Designing a minibinder for the KH-like domain of Der

A tyrosine stands out from a strand of the KH-like domain of Der, a GTPase from Limosilactobacillus fermentum. Around it lie a helix bearing small and polar side chains, a hydrophobic patch and a basic C-terminal tail.

Target sequence: RRIQSAVLNDVLMDALAANPTPSSNGRRLRVYYATQVAVAPPTFVIFVNDPDLMHFSYARYLENRIRAAFDFTGTPIRLIKRRRK

Starting binder, 94 residues: LSEEQQKQYEDVAREAFTELTMMAAKQTKGRNPTEEEQKAIEANVEEILANPENAEEKHAKFAKKLGIDPEIGKDAFQEAQDVADWYYEFLKAQ

Here is the predicted structure of the unmutated complex.
């Protein structure tokens, strides 16, 4: 099952608004865009300013928001964090 | 790329260029694009995908015509190109 990028990005925007992005060393995590790149398992790439700002706990938060929004309950989800070039 | 991978690439690239241009328009205008603006964006993306020569210049002219701020529009195009390039390499590594 592949989620359209427009819908995925709407869900992520809501998730970012509900739980402020982490910051470190004067830099705040920015999420520019996300898209699904595989279905088995559901795999999503998230393009960010600095992948190191997205701690394990925040990545898990985003996974849980995606899992809840698209009913992937009990399904492992992979997140790939990619630095915007 | 295989024929199947080429279609996967084109789908993701189309979505990236479309959505990032929509976001650029929203950022410039302070509102969501209209249905007419969305259709124009989709048509421009199809033109770029079908005829990629001078794509950056074609997008810049399109963005200006649609009233997208030049810096915001250029940034959106570069980000979409980065997404497409990354996905191409991701598929090659499969």
């Amino acid at each position: 099952r592949r989620i359209q990028s427009a819908v995925l990005n709407d869900v992520l925007m809501d998730a970012l608004a509900a739980n402020p992005t982490p910051s470190s060393n004067g830099r705040r995590l920015r999420v520019y865009y996300a898209t699904q790149v595989a279905v088995a398992p559901p795999t999503f790439v998230i393009f960010v300013n600095d992948p190191d700002l997205m701690h394990f706990s925040y990545a898990r938060y985003l996974e849980n928001r995606i899992r809840a929004a698209f009913d992937f309950t009990g399904t492992p989800i992979r997140l790939i964090k990619r630095r915007r070039k | 790329l295989s024929e199947e991978q080429q279609k996967q690439y084109e789908d993701v690239a189309r979505e990236a260029f479309t959505e990032l241009t929509m976001m650029a328009a929203k950022q410039t205008k302070g509102r969501n694009p209209t249905e007419e603006e969305q259709k124009a964006i989709e048509a421009n993306v199809e033109e770029i995908l079908a005829n990629p020569e001078n794509a950056e210049e074609k997008h810049a002219k399109f963005a200006k015509k649609l009233g997208i701020d030049p810096e915001i529009g250029k940034d959106a195009f570069q980000e979409a190109q980065d997404v497409a390039d990354w996905y191409y390499e991701f598929l090659k590594a499969q």

In the starting design, binder helix 1 meets that tyrosine, Y33, and target S5, A6 and N9. Binder helix 4 covers the patch around target V37 and F47 and reaches the tail. All structures and outcomes here are computed, and none is measured by experiment. Edits are always in the binder, and each variant is compared with the parent, the best design so far.

1. Problem: In helix 1, L20 rests against target Y33, while M22 has no lasting target contact. What does L20→G/M22→L do? Solution: Predicted binding is greatly reduced, and no reliable complex is modelled. Glycine probably removes packing and loosens the helix, though the two edits are not separated.

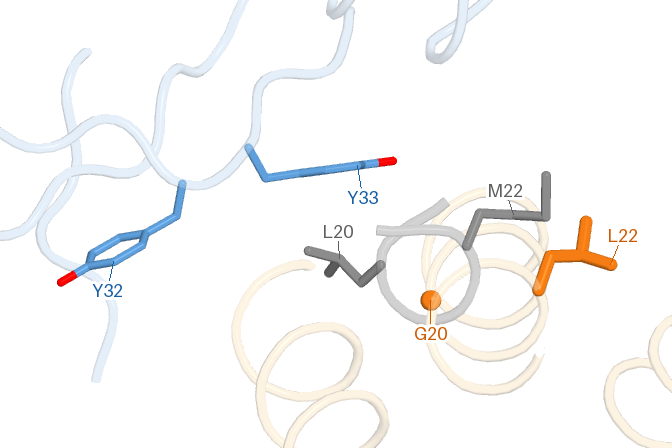
L20→G/M22→L near target Y32 and Y33, with old side chains in gray, new ones in orange and target residues in blue. Each close-up shows one of several predicted models, with close polar atoms joined by dashes; the discussion ignores those that don't recur across predictions.

2. Problem: E15 in helix 1 forms a salt bridge with target R2 and a hydrogen bond with target S5, while D75 in helix 4 pairs with target R84. How does E15→F/D75→E fare? Solution: The predicted loss is large, and the binder's placement becomes uncertain. Phenylalanine cannot make glutamate's polar bonds, and the longer acid at 75 may add to the cost.

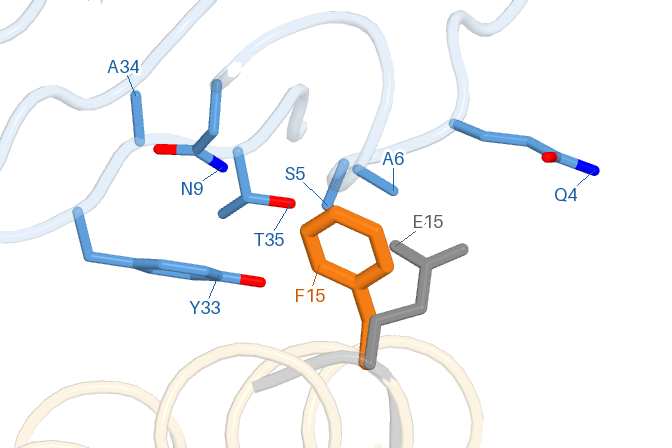
E15→F laid onto the parent's pose, with target Q4, S5, A6, N9 and Y33 to T35.

3. Problem: A16 in helix 1 touches target Y33 and shares a backbone hydrogen bond with it, whereas E56 in helix 3 has no regular target partner. What follows from A16→V/E56→K? Solution: The pair is expected to reduce affinity sharply. No dependable pose remains, but branched valine may crowd the tyrosine.

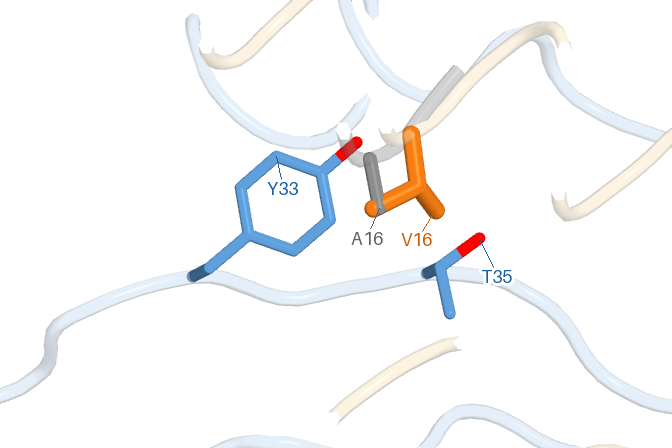
A16→V beside target Y33 and T35.

4. Problem: E19 in helix 1 lies against target A6 and Y33. What happens when E19→D shortens it by one carbon? Solution: Predicted binding is greatly improved, and this variant becomes the parent. D19 keeps the packing and adds hydrogen bonds to target S5 and Y33. The shorter side chain apparently holds its carboxylate at a better distance from these polar partners.

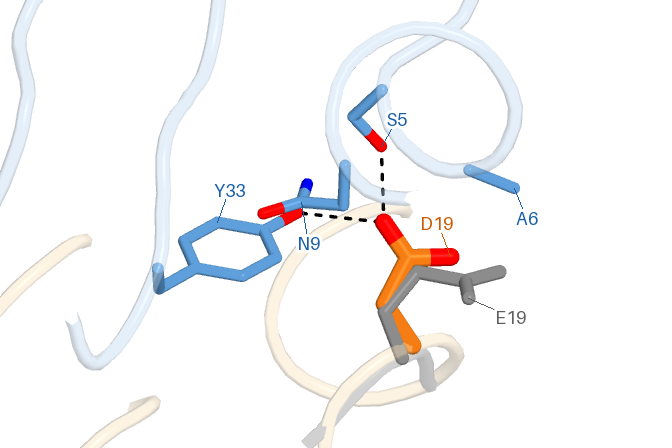
E19→D among target S5, A6, N9 and Y33.

5. Problem: The methyl group of binder A16 sits against target Y33. What is the effect of A16→E? Solution: The predicted effect is strongly negative, with no well-defined complex. This lone edit suggests that the space beside the ring is too tight or too nonpolar for glutamate, and a tight fit would also explain the valine variant.

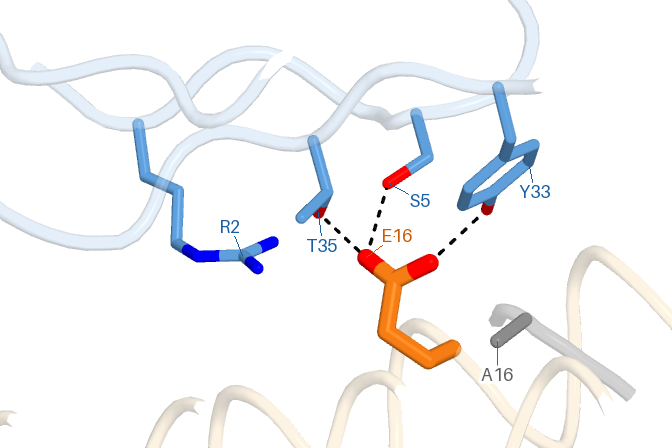
A16→E with target R2, S5, Y33 and T35.

6. Problem: In helix 4, E79 pairs with target R84, and W86 spreads across target V37, V45, F47, I80 and R82. What does E79→D/W86→Q bring? Solution: It brings a large predicted loss, and the binder cannot be placed reliably. Trading a broad indole for a polar amide probably uncovers the hydrophobic patch, although the shorter acid may contribute.

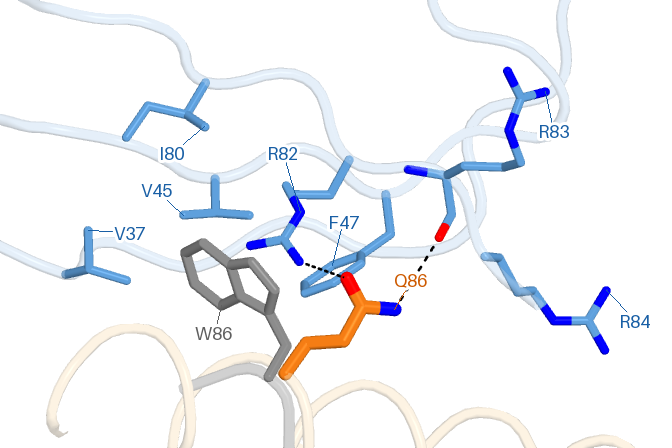
W86→Q facing target V37, V45, F47, I80 and R82 to R84.

7. Problem: Binder E15 bonds with target R2, S5 and Y33, and F90 in helix 4 leans on target V37. How does E15→Q/F90→L compare? Solution: Predicted binding is much reduced. Q15 still bonds to target S5 but loses the other links, L90 makes no sustained contact, and binder W86 leaves target I80. Lost charge and thinner packing could both matter, despite a salt bridge gained between binder D75 and target R84.

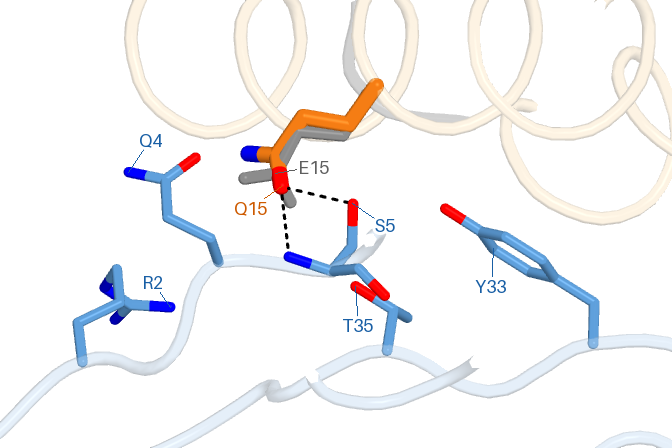
E15→Q near target R2, Q4, S5, Y33 and T35.

8. Problem: V12 in helix 1 only grazes target R2, T35 and Q36, while binder W86 covers the hydrophobic patch. What comes of V12→L/W86→Q? Solution: Affinity is expected to fall steeply, and no trustworthy pose emerges. Both variants with Q86 fare alike, which points to the missing tryptophan without isolating it.

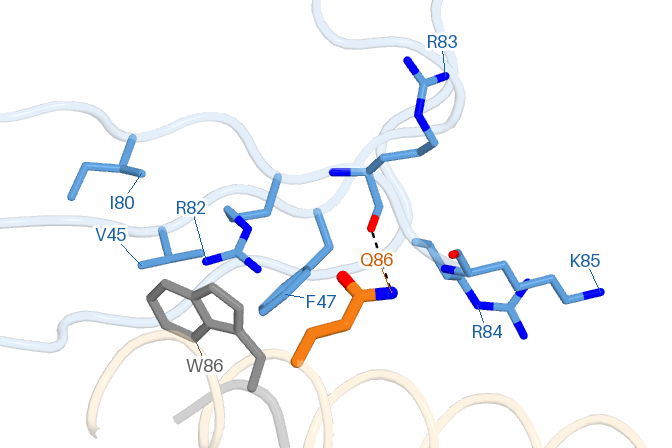
W86→Q with target V45, F47, I80 and R82 to K85.

9. Problem: Binder L20 contacts target Y33, and Q78 in helix 4 has no persistent target contact. What does L20→I/Q78→D change? Solution: Predicted binding is improved, and both edits carry forward. I20 stays on the tyrosine, and D78 brushes target R84. Binder D75 gains a salt bridge and a backbone hydrogen bond with that arginine, and binder D19 bonds to the backbone of target A6. Extra negative charge near the basic tail may help, as may isoleucine's shape.

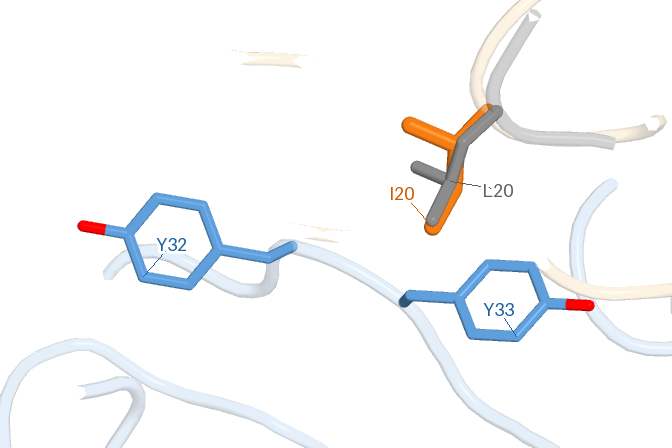
L20→I beside target Y32 and Y33.

10. Problem: Binder V12 skims target R2, T35 and Q36, and binder E79 lies along target Y32 and R84. How does V12→L/E79→M fare? Solution: There is a predicted gain, and the parent takes both edits. L12 settles on target T35, while M79 keeps the old contacts and reaches target F47. The added nonpolar packing seems to outweigh hydrogen bonds lost from binder E15 to target Y33 and from binder D19 to target S5, though neither edit can be credited alone.

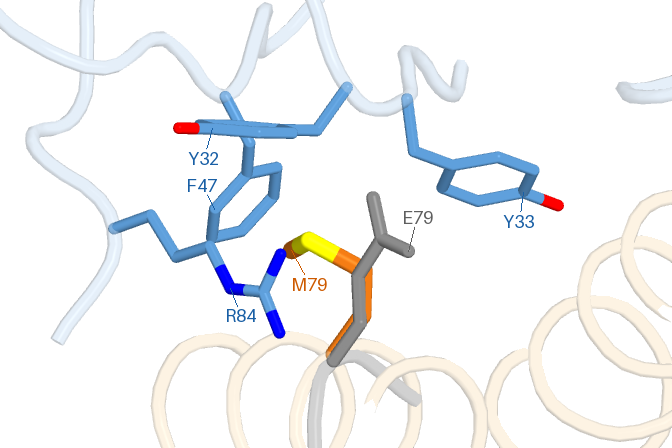
E79→M among target Y32, Y33, F47 and R84.

11. Problem: Binder L12 rests on target T35, and binder D19 hydrogen bonds to target Y33 and the A6 backbone. What results from L12→P/D19→L? Solution: The predicted effect is strongly negative. P12 loses its contact, and L19 touches target S5, A6 and Y33 without bonding. Binder E15 also loses its salt bridge to target R2, although binder Y87 gains target T35. Proline probably distorts helix 1, compounding the loss of aspartate's bonds.

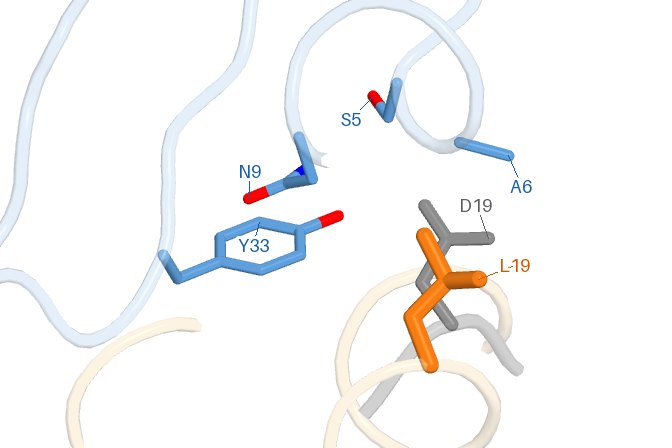
D19→L with target S5, A6, N9 and Y33.

12. Problem: Binder D75 holds target R84 through a salt bridge and a backbone hydrogen bond. What does D75→E do? Solution: The edit is expected to reduce affinity. E75 scarcely meets the arginine, which pairs with binder D82 instead. D82 gives up its bonds to target R82 and K85, and binder M79 leaves target F47. Since the charge is the same, side-chain length appears to matter.

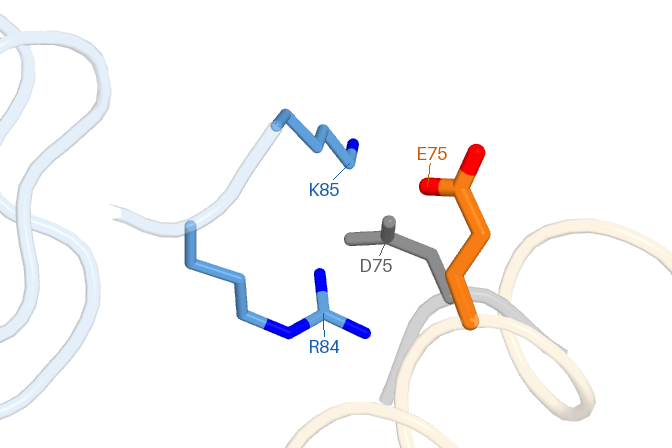
D75→E next to target R84 and K85.

13. Problem: Binder D19 bonds to target A6 and Y33, while D82 in helix 4 pairs with target R82 and bonds to the target K85 backbone. How does D19→F/D82→M compare? Solution: Predicted binding is reduced. F19 lies against target A6, N9 and Y33, M82 meets target F47 and R84, and binder M23 loses target N9 and Y33. The new packing apparently fails to repay the lost polar bonds.

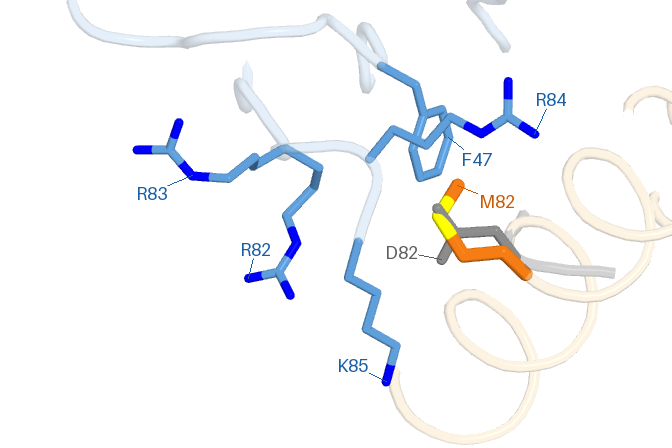
D82→M near target F47 and R82 to K85.

14. Problem: Binder M79 nestles among target Y32, F47 and R84. What is the effect of M79→D? Solution: A predicted loss follows. D79 forms a salt bridge with target R84 but leaves the aromatic rings, and binder D75 loses its bonds to that arginine. A short acid here probably sacrifices packing only to compete for a partner already engaged.

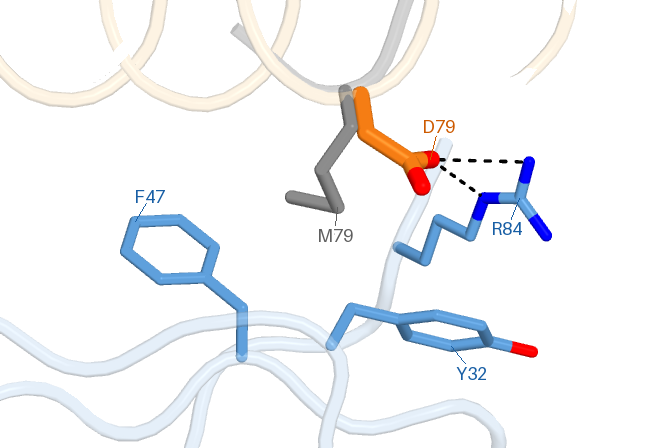
M79→D with target Y32, F47 and R84.

15. Problem: Binder D82 engages target R82 and K85, and binder W86 spans the patch from target V37 to I80. What happens with D82→Y/W86→F? Solution: Predicted binding is greatly reduced. Y82 touches target F47 and the tail, with hydrogen bonds to target R82 and the R83 backbone. F86 keeps target V45, F47 and R82 but misses V37 and I80, and binder L12 leaves target T35. The smaller ring, the lost charge or both may outweigh the new contacts.

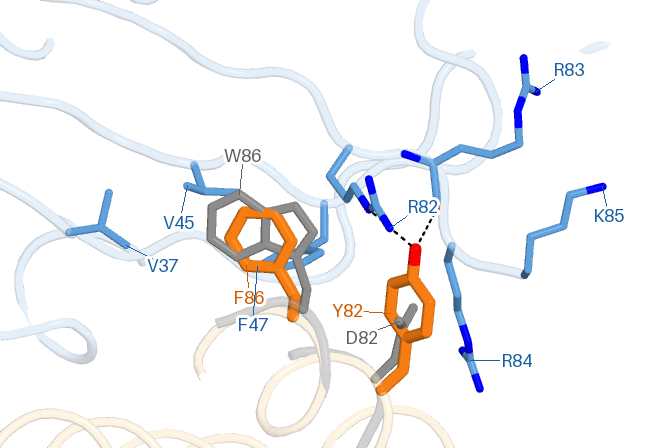
D82→Y/W86→F facing target V37, V45, F47 and R82 to K85.

16. Problem: Binder E15 bonds with target R2 and S5, and binder D75 with target R84. What does E15→T/D75→G bring? Solution: The predicted loss is large. T15 only brushes target S5 and Y33, and G75 hardly reaches target R84. Binder D82 also loses its bonds to the tail. Removing both acids likely costs more than is gained as binder D19 bonds to target S5 and binder F90 meets target I80.

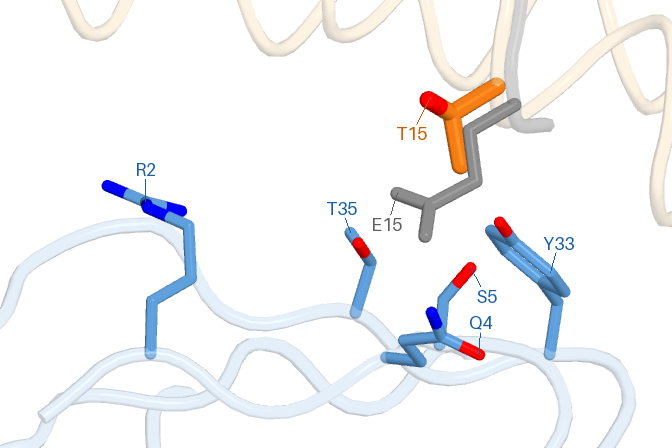
E15→T near target R2, Q4, S5, Y33 and T35.

17. Problem: Binder I20 sits on target Y33, and binder D75 pairs with target R84. How does I20→Y/D75→W fare? Solution: This variant is expected to reduce affinity greatly. Y20 stays on target Y33 and bonds to the target Y32 backbone, but W75 finds no stable partner. Binder M23 loses target N9 and Y33, and binder M79 loses target F47. The missing salt bridge and crowding by the larger rings are both plausible causes.

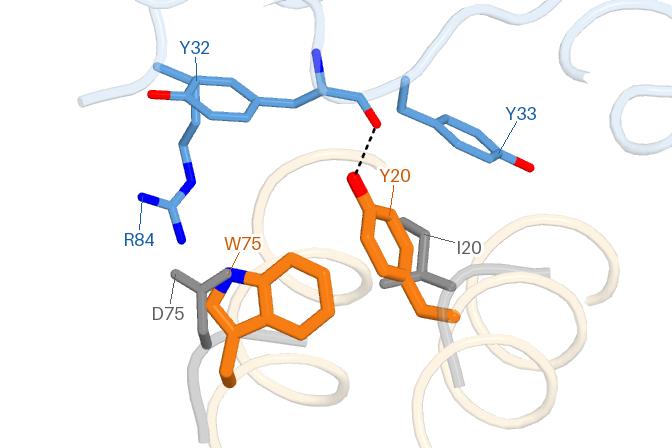
I20→Y/D75→W with target Y32, Y33 and R84.

The best design overall is variant 10. It carries V12→L/E19→D/L20→I/Q78→D/E79→M, and its predicted binding is greatly improved over the start, with a confidently modelled interface.

Final sequence: LSEEQQKQYEDLAREAFTDITMMAAKQTKGRNPTEEEQKAIEANVEEILANPENAEEKHAKFAKKLGIDPEIGKDAFDMAQDVADWYYEFLKAQ

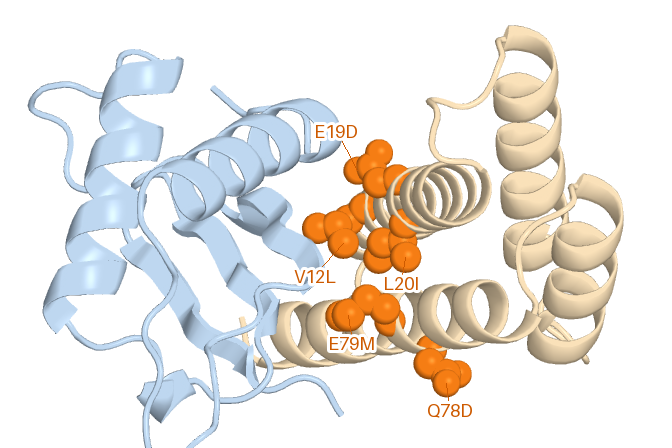
The whole final complex, with the target in pale blue, the binder in pale orange and side chains that differ from the start as orange spheres.

On binder helix 1, the predictions favor a close fit around target Y33: a small alanine at 16, an aliphatic residue at 20 and aspartate at 19. That aspartate, which hydrogen bonds to the tyrosine and the neighboring target helix, is the only predicted gain traced to a single edit. Glutamate at 15 suits target R2 and S5, and leucine at 12 reaches target T35, though both are judged only through paired edits.

On binder helix 4, the predictions favor tryptophan at 86 across the hydrophobic patch, supported by V83, Y87 and F90, and methionine at 79 against target Y32 and F47. Aspartates at 75 and 82, and perhaps 78, complement the target's basic tail. The single edits argue against glutamate at 16 or 75 and aspartate at 79. Less directly, the paired edits argue against putting glycine or proline in helix 1, shrinking the residue at 86, and trading bonded acids for neutral side chains, even when these make new contacts.